Tuning a nanobody against a HigA family antidote protein

The starting design was a nanobody that sat across two helix-and-loop patches of a HigA family addiction module antidote protein from an unclassified Novosphingobium. All structures and binding changes here were computed, not measured.

Target: MPVSGRRREPMIEPEISLALHPGDWFRTAIVEPYGVDLIELAHHLGFTREHLTALLHGVRPLDHVSAVRLEEAFGVSSEWLLRMQESFDLAQAGQRG

Starting nanobody: QVQLVESGGGLVQAGGSLRLSCAASGFTSSKLIVHWYRQAPGKEREWVAAILTLSGETHYADSVKGRFTISRDNAKNTVYLQMNSLKPEDTAVYYCNVLEFLPSGRIEPYWGQGTQVTVSA

Predicted starting complex, target first:
Amino acid sequence: MPVSGRRREPMIEPEISLALHPGDWFRTAIVEPYGVDLIELAHHLGFTREHLTALLHGVRPLDHVSAVRLEEAFGVSSEWLLRMQESFDLAQAGQRG
Amino acid sequence: QVQLVESGGGLVQAGGSLRLSCAASGFTSSKLIVHWYRQAPGKEREWVAAILTLSGETHYADSVKGRFTISRDNAKNTVYLQMNSLKPEDTAVYYCNVLEFLPSGRIEPYWGQGTQVTVSA
């Protein structure tokens, strides 16, 4: 039985795939479930730890070079990742505009 | 110990289909990413498709998207590449590659010996 005195139609959170940063996707889809060591990952990708951490938390954009390295290392589509970054950037610009 | 054996290659006419298999054994972790790569004579090895074994998520190179399907049979520890609408440019040796993610956080790559696919006009 509902006992709350306040009722709004619950907002269904939007599908994350349209606004998801590719680094956040990589973190939640590969790094965390597979238990990847961040030092090993940074070395494997040729990144500093600071660059990798910023990427994995969506603080910096995924650039073309990084997307190609992710594809070469893990077999995820670099074009798909770059489109995800583009979609993220558009969503952020729309929020401002 | 770790062994990857590709099979299912052969000669097929353009427009035809083949199913490749990658049988895996000897891994100590179930946390794997399985890829197919291919290499035509005189060309660099090219990534084709991947499956993330934990989620089942799949990824494809643009050149094969819509024509190839990667899948896994957990019971047989085997990954497949279903190749439809084959073109002469798909002619290559196809390699299975596995990234094993160890509890230590290390990533260990393994490669099979390859299986030849030849698509005639």

Numbering is sequential along each chain, with no antibody scheme applied. CDR1 and CDR2 gathered around target Y34, while binder H35, W47 and A50 covered target G75. CDR3 rested against target V36 and F74 and made a backbone hydrogen bond with target D37.

Round 1 combined L52V, E57Y, F101I and G105K, which seemed to hurt predicted binding badly. Binder L52 had touched target I30, E57 had hydrogen bonded to target W25, and F101 had bridged target Y34, V36 and F74. The variant could not be placed reliably, and no single substitution could be blamed.

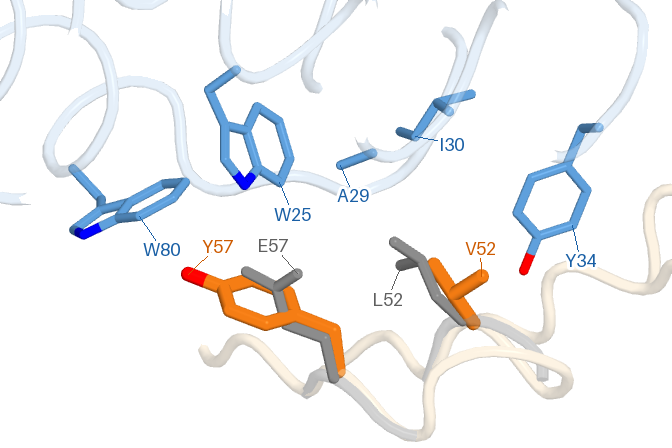
E57Y and L52V overlaid on the earlier pose near target W25 and I30, with old side chains gray, new ones orange and target residues blue. Dashes in these pictures mark polar contacts in a single prediction; the discussion ignores those that don't recur across predictions.

Round 2 tried F101Y alone and gave a large loss in predicted affinity, with no dependable pose. The only addition was a hydroxyl, which plausibly fitted poorly among the hydrophobic side chains of target Y34, V36 and F74.

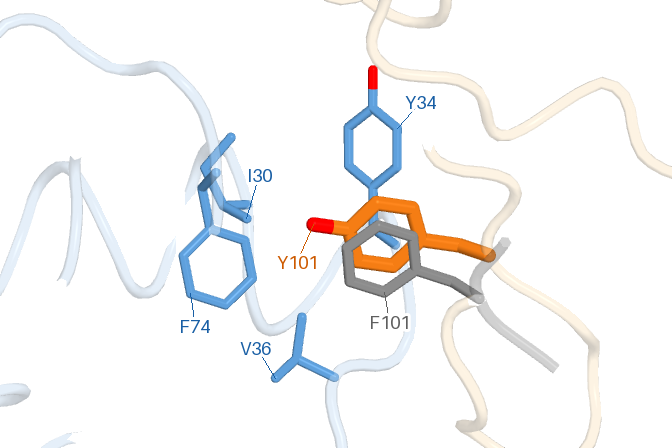
F101Y beside target I30, Y34, V36 and F74.

In round 3, the expected effect of L32I, I33L, L52G and L54M was much weaker binding. The original residues had lined target I30, P33 and Y34. Glycine removed a whole side chain from that lining, but without a trustworthy pose the cause stayed open.

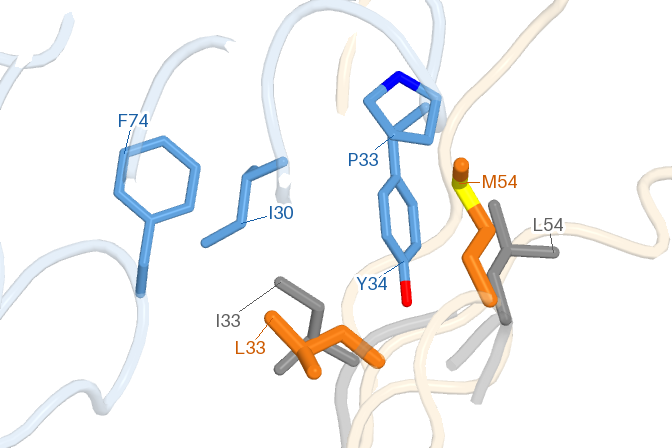
I33L and L54M overlaid on the earlier pose near target I30, P33 and Y34.

In round 4, H35M was predicted to perform better than the start, and it became the working design. Methionine touched target F74 and G75 as histidine had, so a flexible, nonpolar side chain probably suited that surface better. Elsewhere, binder Y37 gained a hydrogen bond to the target E72 backbone and I107 reached target V36, while E57 lost its bond to target W25.

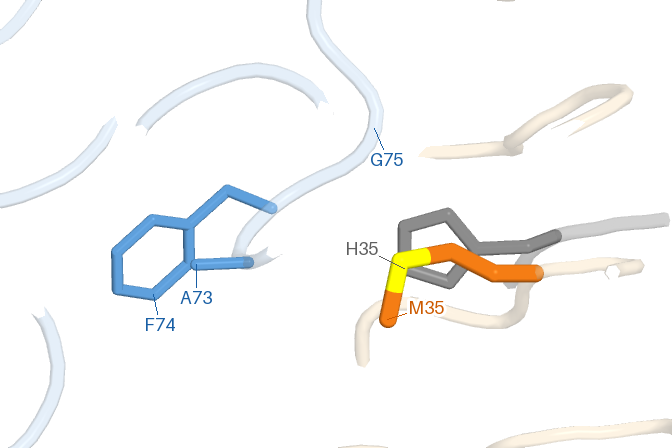
H35M beside target A73, F74 and G75.

The computed verdict on G105R in round 5 was essentially unchanged binding, and it was not kept. Arginine preserved the backbone bond with target D37, lay along target G35 to D37 and bonded to the V36 backbone. Binder I107 lost contact with target E40, perhaps offsetting those additions.

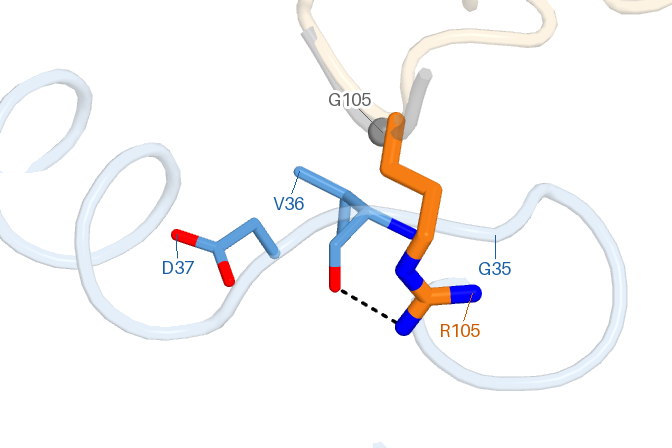
G105R beside target G35, V36 and D37.

Round 6, a pass on K31R, L32R, L54G and I107V, seemed to hurt modelled binding severely and left no convincing pose. Binder L54 had covered target P33 and Y34, and I107 had spanned target V36, E40, H44 and F74. Shrinking both may have removed too much packing, although neither change was isolated.

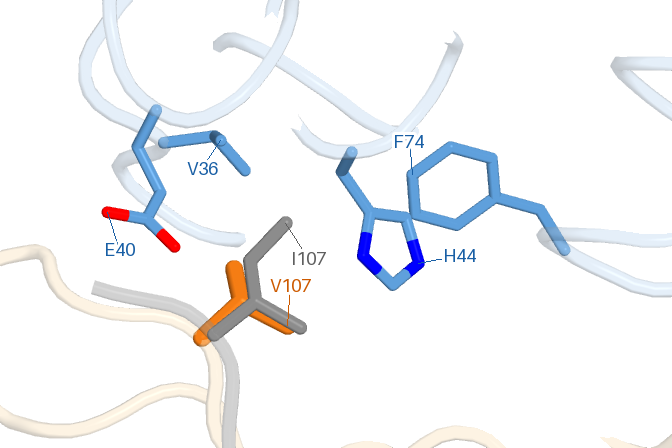
I107V overlaid on the earlier pose near target V36, E40, H44 and F74.

Round 7 tested P109L, which gave no real change in predicted affinity and was set aside. Neither residue held a steady target contact, though the binder I107 backbone picked up a hydrogen bond to target E40.

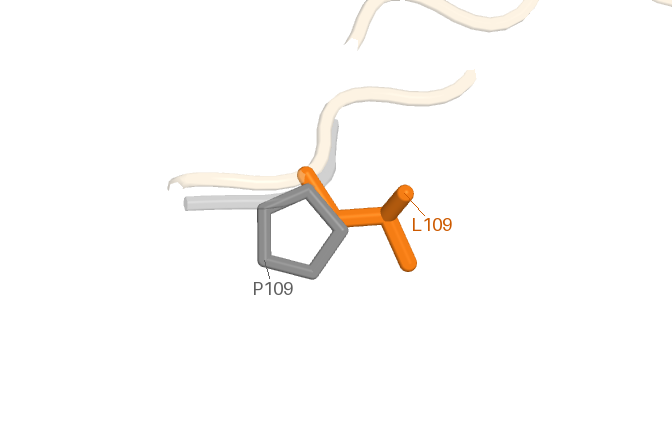
P109L, with no target residue close enough to draw.

The expected effect of I107L in round 8 was weaker binding. Isoleucine had touched target V36, E40, H44 and F74, whereas leucine kept only H44. The two are the same size, so the position of the branch apparently mattered.

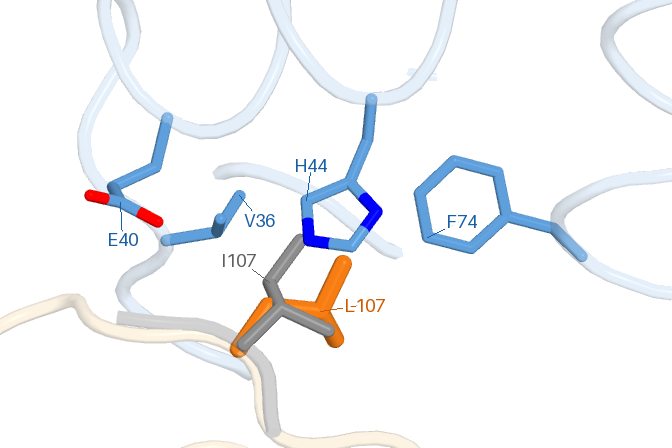
I107L beside target V36, E40, H44 and F74.

In round 9, the variant with K31R, F101V, G105K and P109L was predicted to outperform the working design, and all four were carried forward. R31 moved its hydrogen bond from the backbone of target P33 to that of Y34. V101 kept target Y34 and V36 but gave up F74. K105 lay along target G35 to D37 with the backbone bond intact, and L109 now reached target H44. Binder I107 also left target F74 and gained a backbone bond to target E40. P109L had been neutral alone, so the credit could go only to the combination.

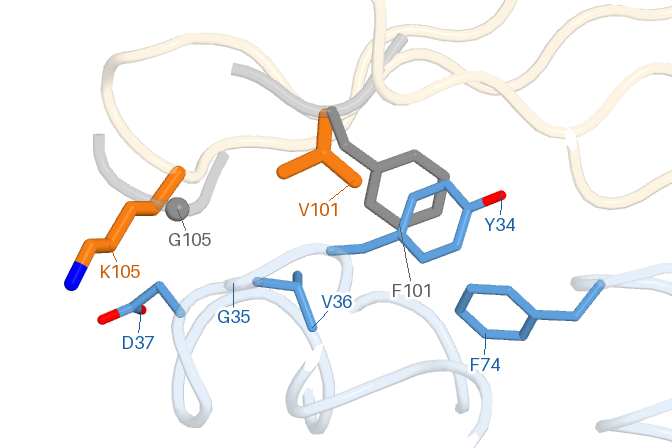
G105K and F101V beside target Y34, G35, V36, D37 and F74.

The computed verdict on L32F, L52W, L54I and V101Y in round 10 was sharply reduced binding, without a credible pose. The replaced residues had all contacted target I30 or Y34. Tyrosine at binder position 101 was a suspect after round 2, but the other substitutions could also have contributed.

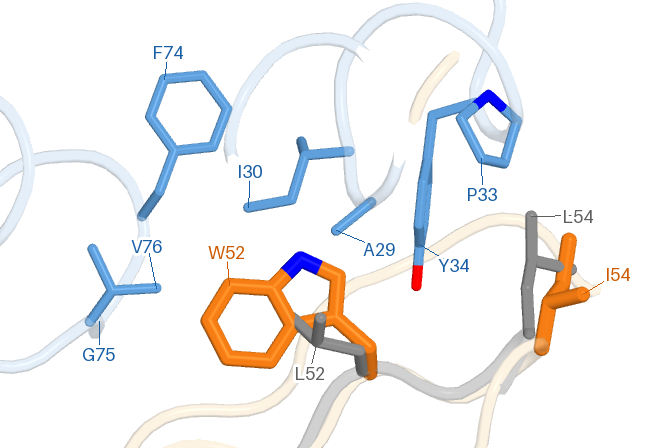
L52W and L54I overlaid on the earlier pose near target I30, P33, Y34 and F74.

Round 11 tried L52Y, which seemed to help predicted binding and joined the working design. Leucine had touched only target I30. Tyrosine kept that contact, added target W25 and hydrogen bonded to the backbone of target F74 and G75, while binder H59 let go of target W25. The benefit likely came from a ring that could pack against one patch while its hydroxyl reached the other.

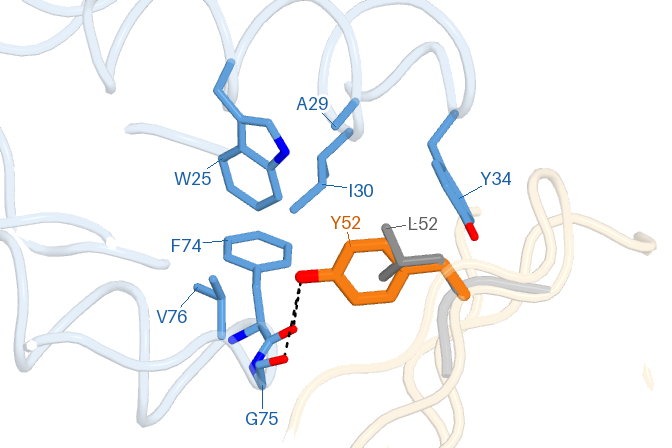
L52Y beside target W25, I30, F74 and G75.

Round 12 tested A50N and gave a loss in predicted affinity. Asparagine still touched target G75 and added hydrogen bonds to the F74 and G75 backbone, but binder M35 lost its contact with target G75. Crowding, or the cost of burying an amide, may have outweighed the new bonds.

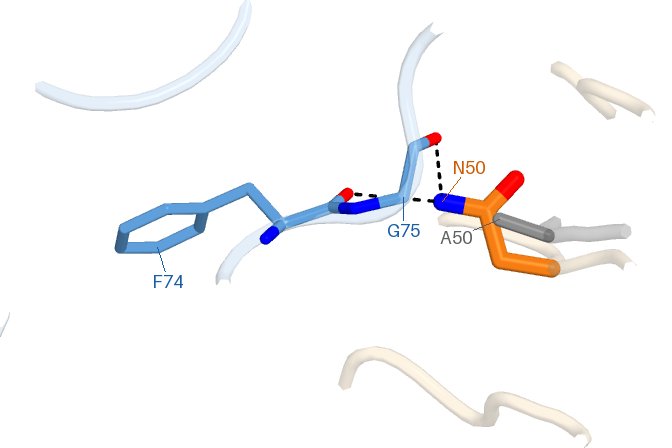
A50N beside target F74 and G75.

In round 13, the expected effect of Y52I, L54Q, L99E and L109I was far weaker binding, and no reliable pose emerged. The set removed the bridging tyrosine and put polar or charged groups where leucines had met target P33, Y34 and F74. Any of these could have been costly.

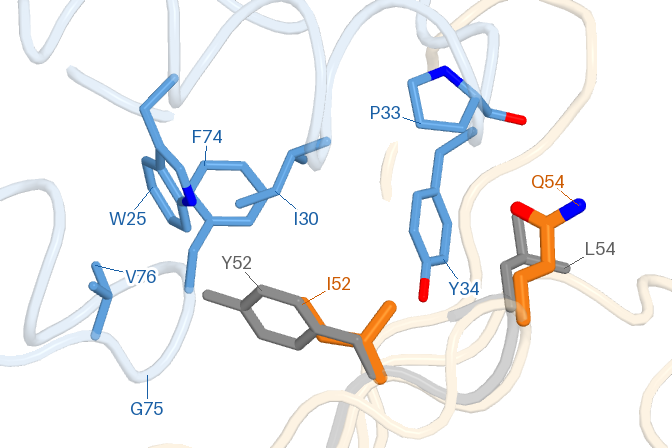
Y52I and L54Q overlaid on the earlier pose near target W25, I30, P33 and Y34.

In round 14, the variant with L32F, A50S, L54F and L99N performed worse than the working design in the prediction. S50 bonded to the target G75 backbone, and N99 traded packing against target F74 for bonds to target Y34 and the A73 backbone. Meanwhile, binder positions 32, 53 and 54 lost their backbone bonds to target Y34, and Y52 lost target W25 and its bond to target G75. The new polar contacts apparently did not repay that disruption.

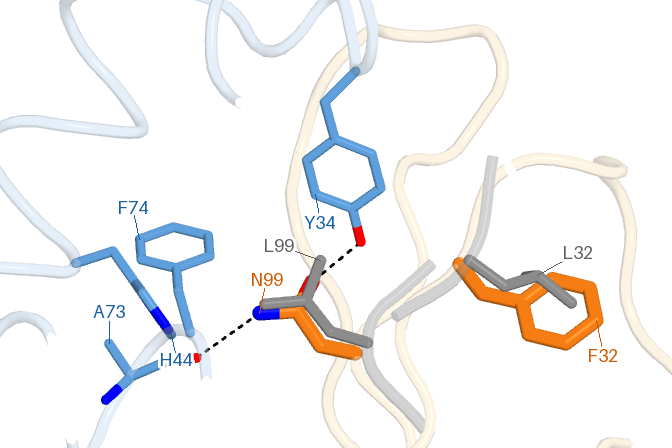
L99N and L32F beside target Y34, H44, A73 and F74.

The computed verdict on R31K, M35H, Y52L and L109D in round 15 was greatly reduced binding. K31 still touched target Y34, but L52 fell back to target I30 alone and D109 lost target H44. H35 gained bonds to the target F74 and G75 backbone without rescuing the variant. Undoing two individually favorable substitutions, at 35 and 52, probably explained much of the drop.

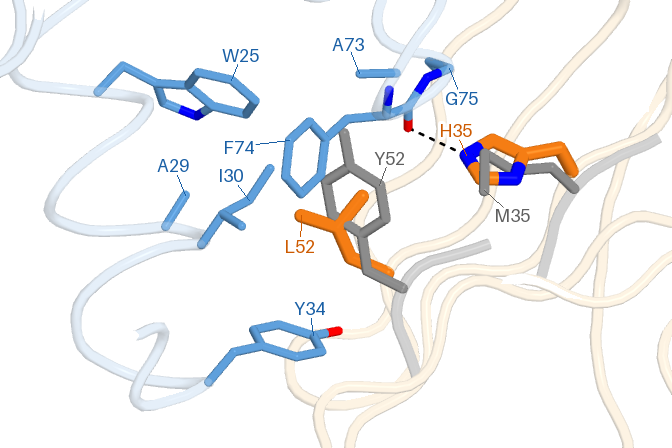
Y52L and M35H beside target W25, I30, F74 and G75.

Round 16, a pass on R106H, seemed neutral for predicted binding, and it was not kept. Arginine had only grazed target E40, whereas histidine packed against it and formed a hydrogen bond. The contacts did not explain why that brought no gain.

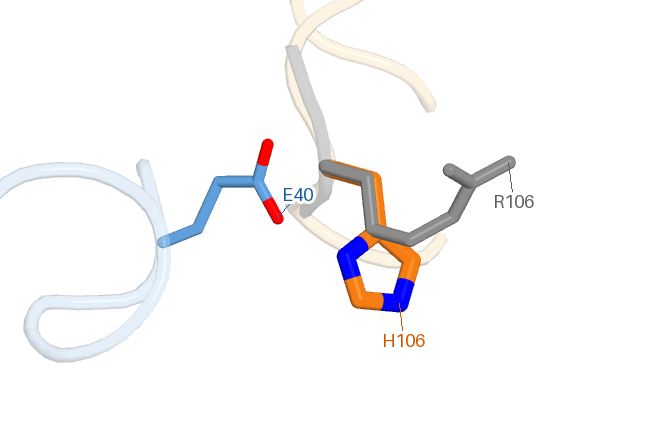
R106H beside target E40.

The best design overall came from round 11, carried K31R, H35M, L52Y, F101V, G105K and P109L, and was predicted to bind far better than the start.

Final nanobody: QVQLVESGGGLVQAGGSLRLSCAASGFTSSRLIVMWYRQAPGKEREWVAAIYTLSGETHYADSVKGRFTISRDNAKNTVYLQMNSLKPEDTAVYYCNVLEVLPSKRIELYWGQGTQVTVSA

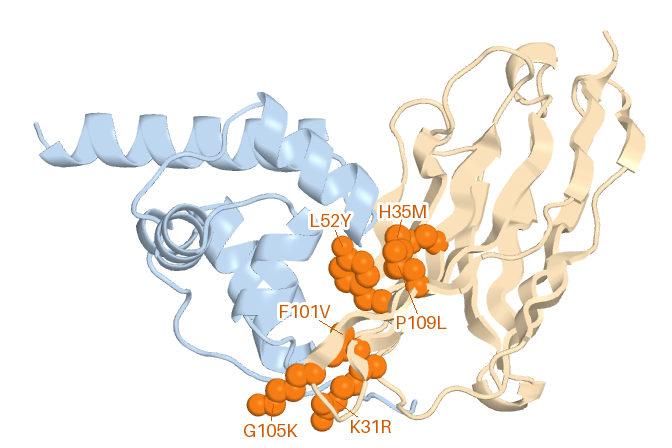
The whole final complex, with the target pale blue, the binder pale orange and side chains that differ from the start as orange spheres.

Taken together, the predictions favored a binder that held target Y34 through backbone hydrogen bonds from positions 32, 53 and 54, with nonpolar I33, L54 and V101 around it. Over target F74 and G75, they favored methionine at binder position 35, a small alanine at 50 and a tyrosine at 52 that also reached target W25 and I30, with leucine retained at 99. Along target V36 to H44, they favored isoleucine at binder position 107, while K105, which kept the backbone bond to target D37, and L109 were supported only as part of a group.

The substitutions to avoid on this evidence were tyrosine at 101, leucine at 107 and asparagine at 50, along with sets that replaced L54 together with other interface residues. Extra hydrogen bonds alone were a poor guide: those added at 50, 105 and 106 brought no predicted gain.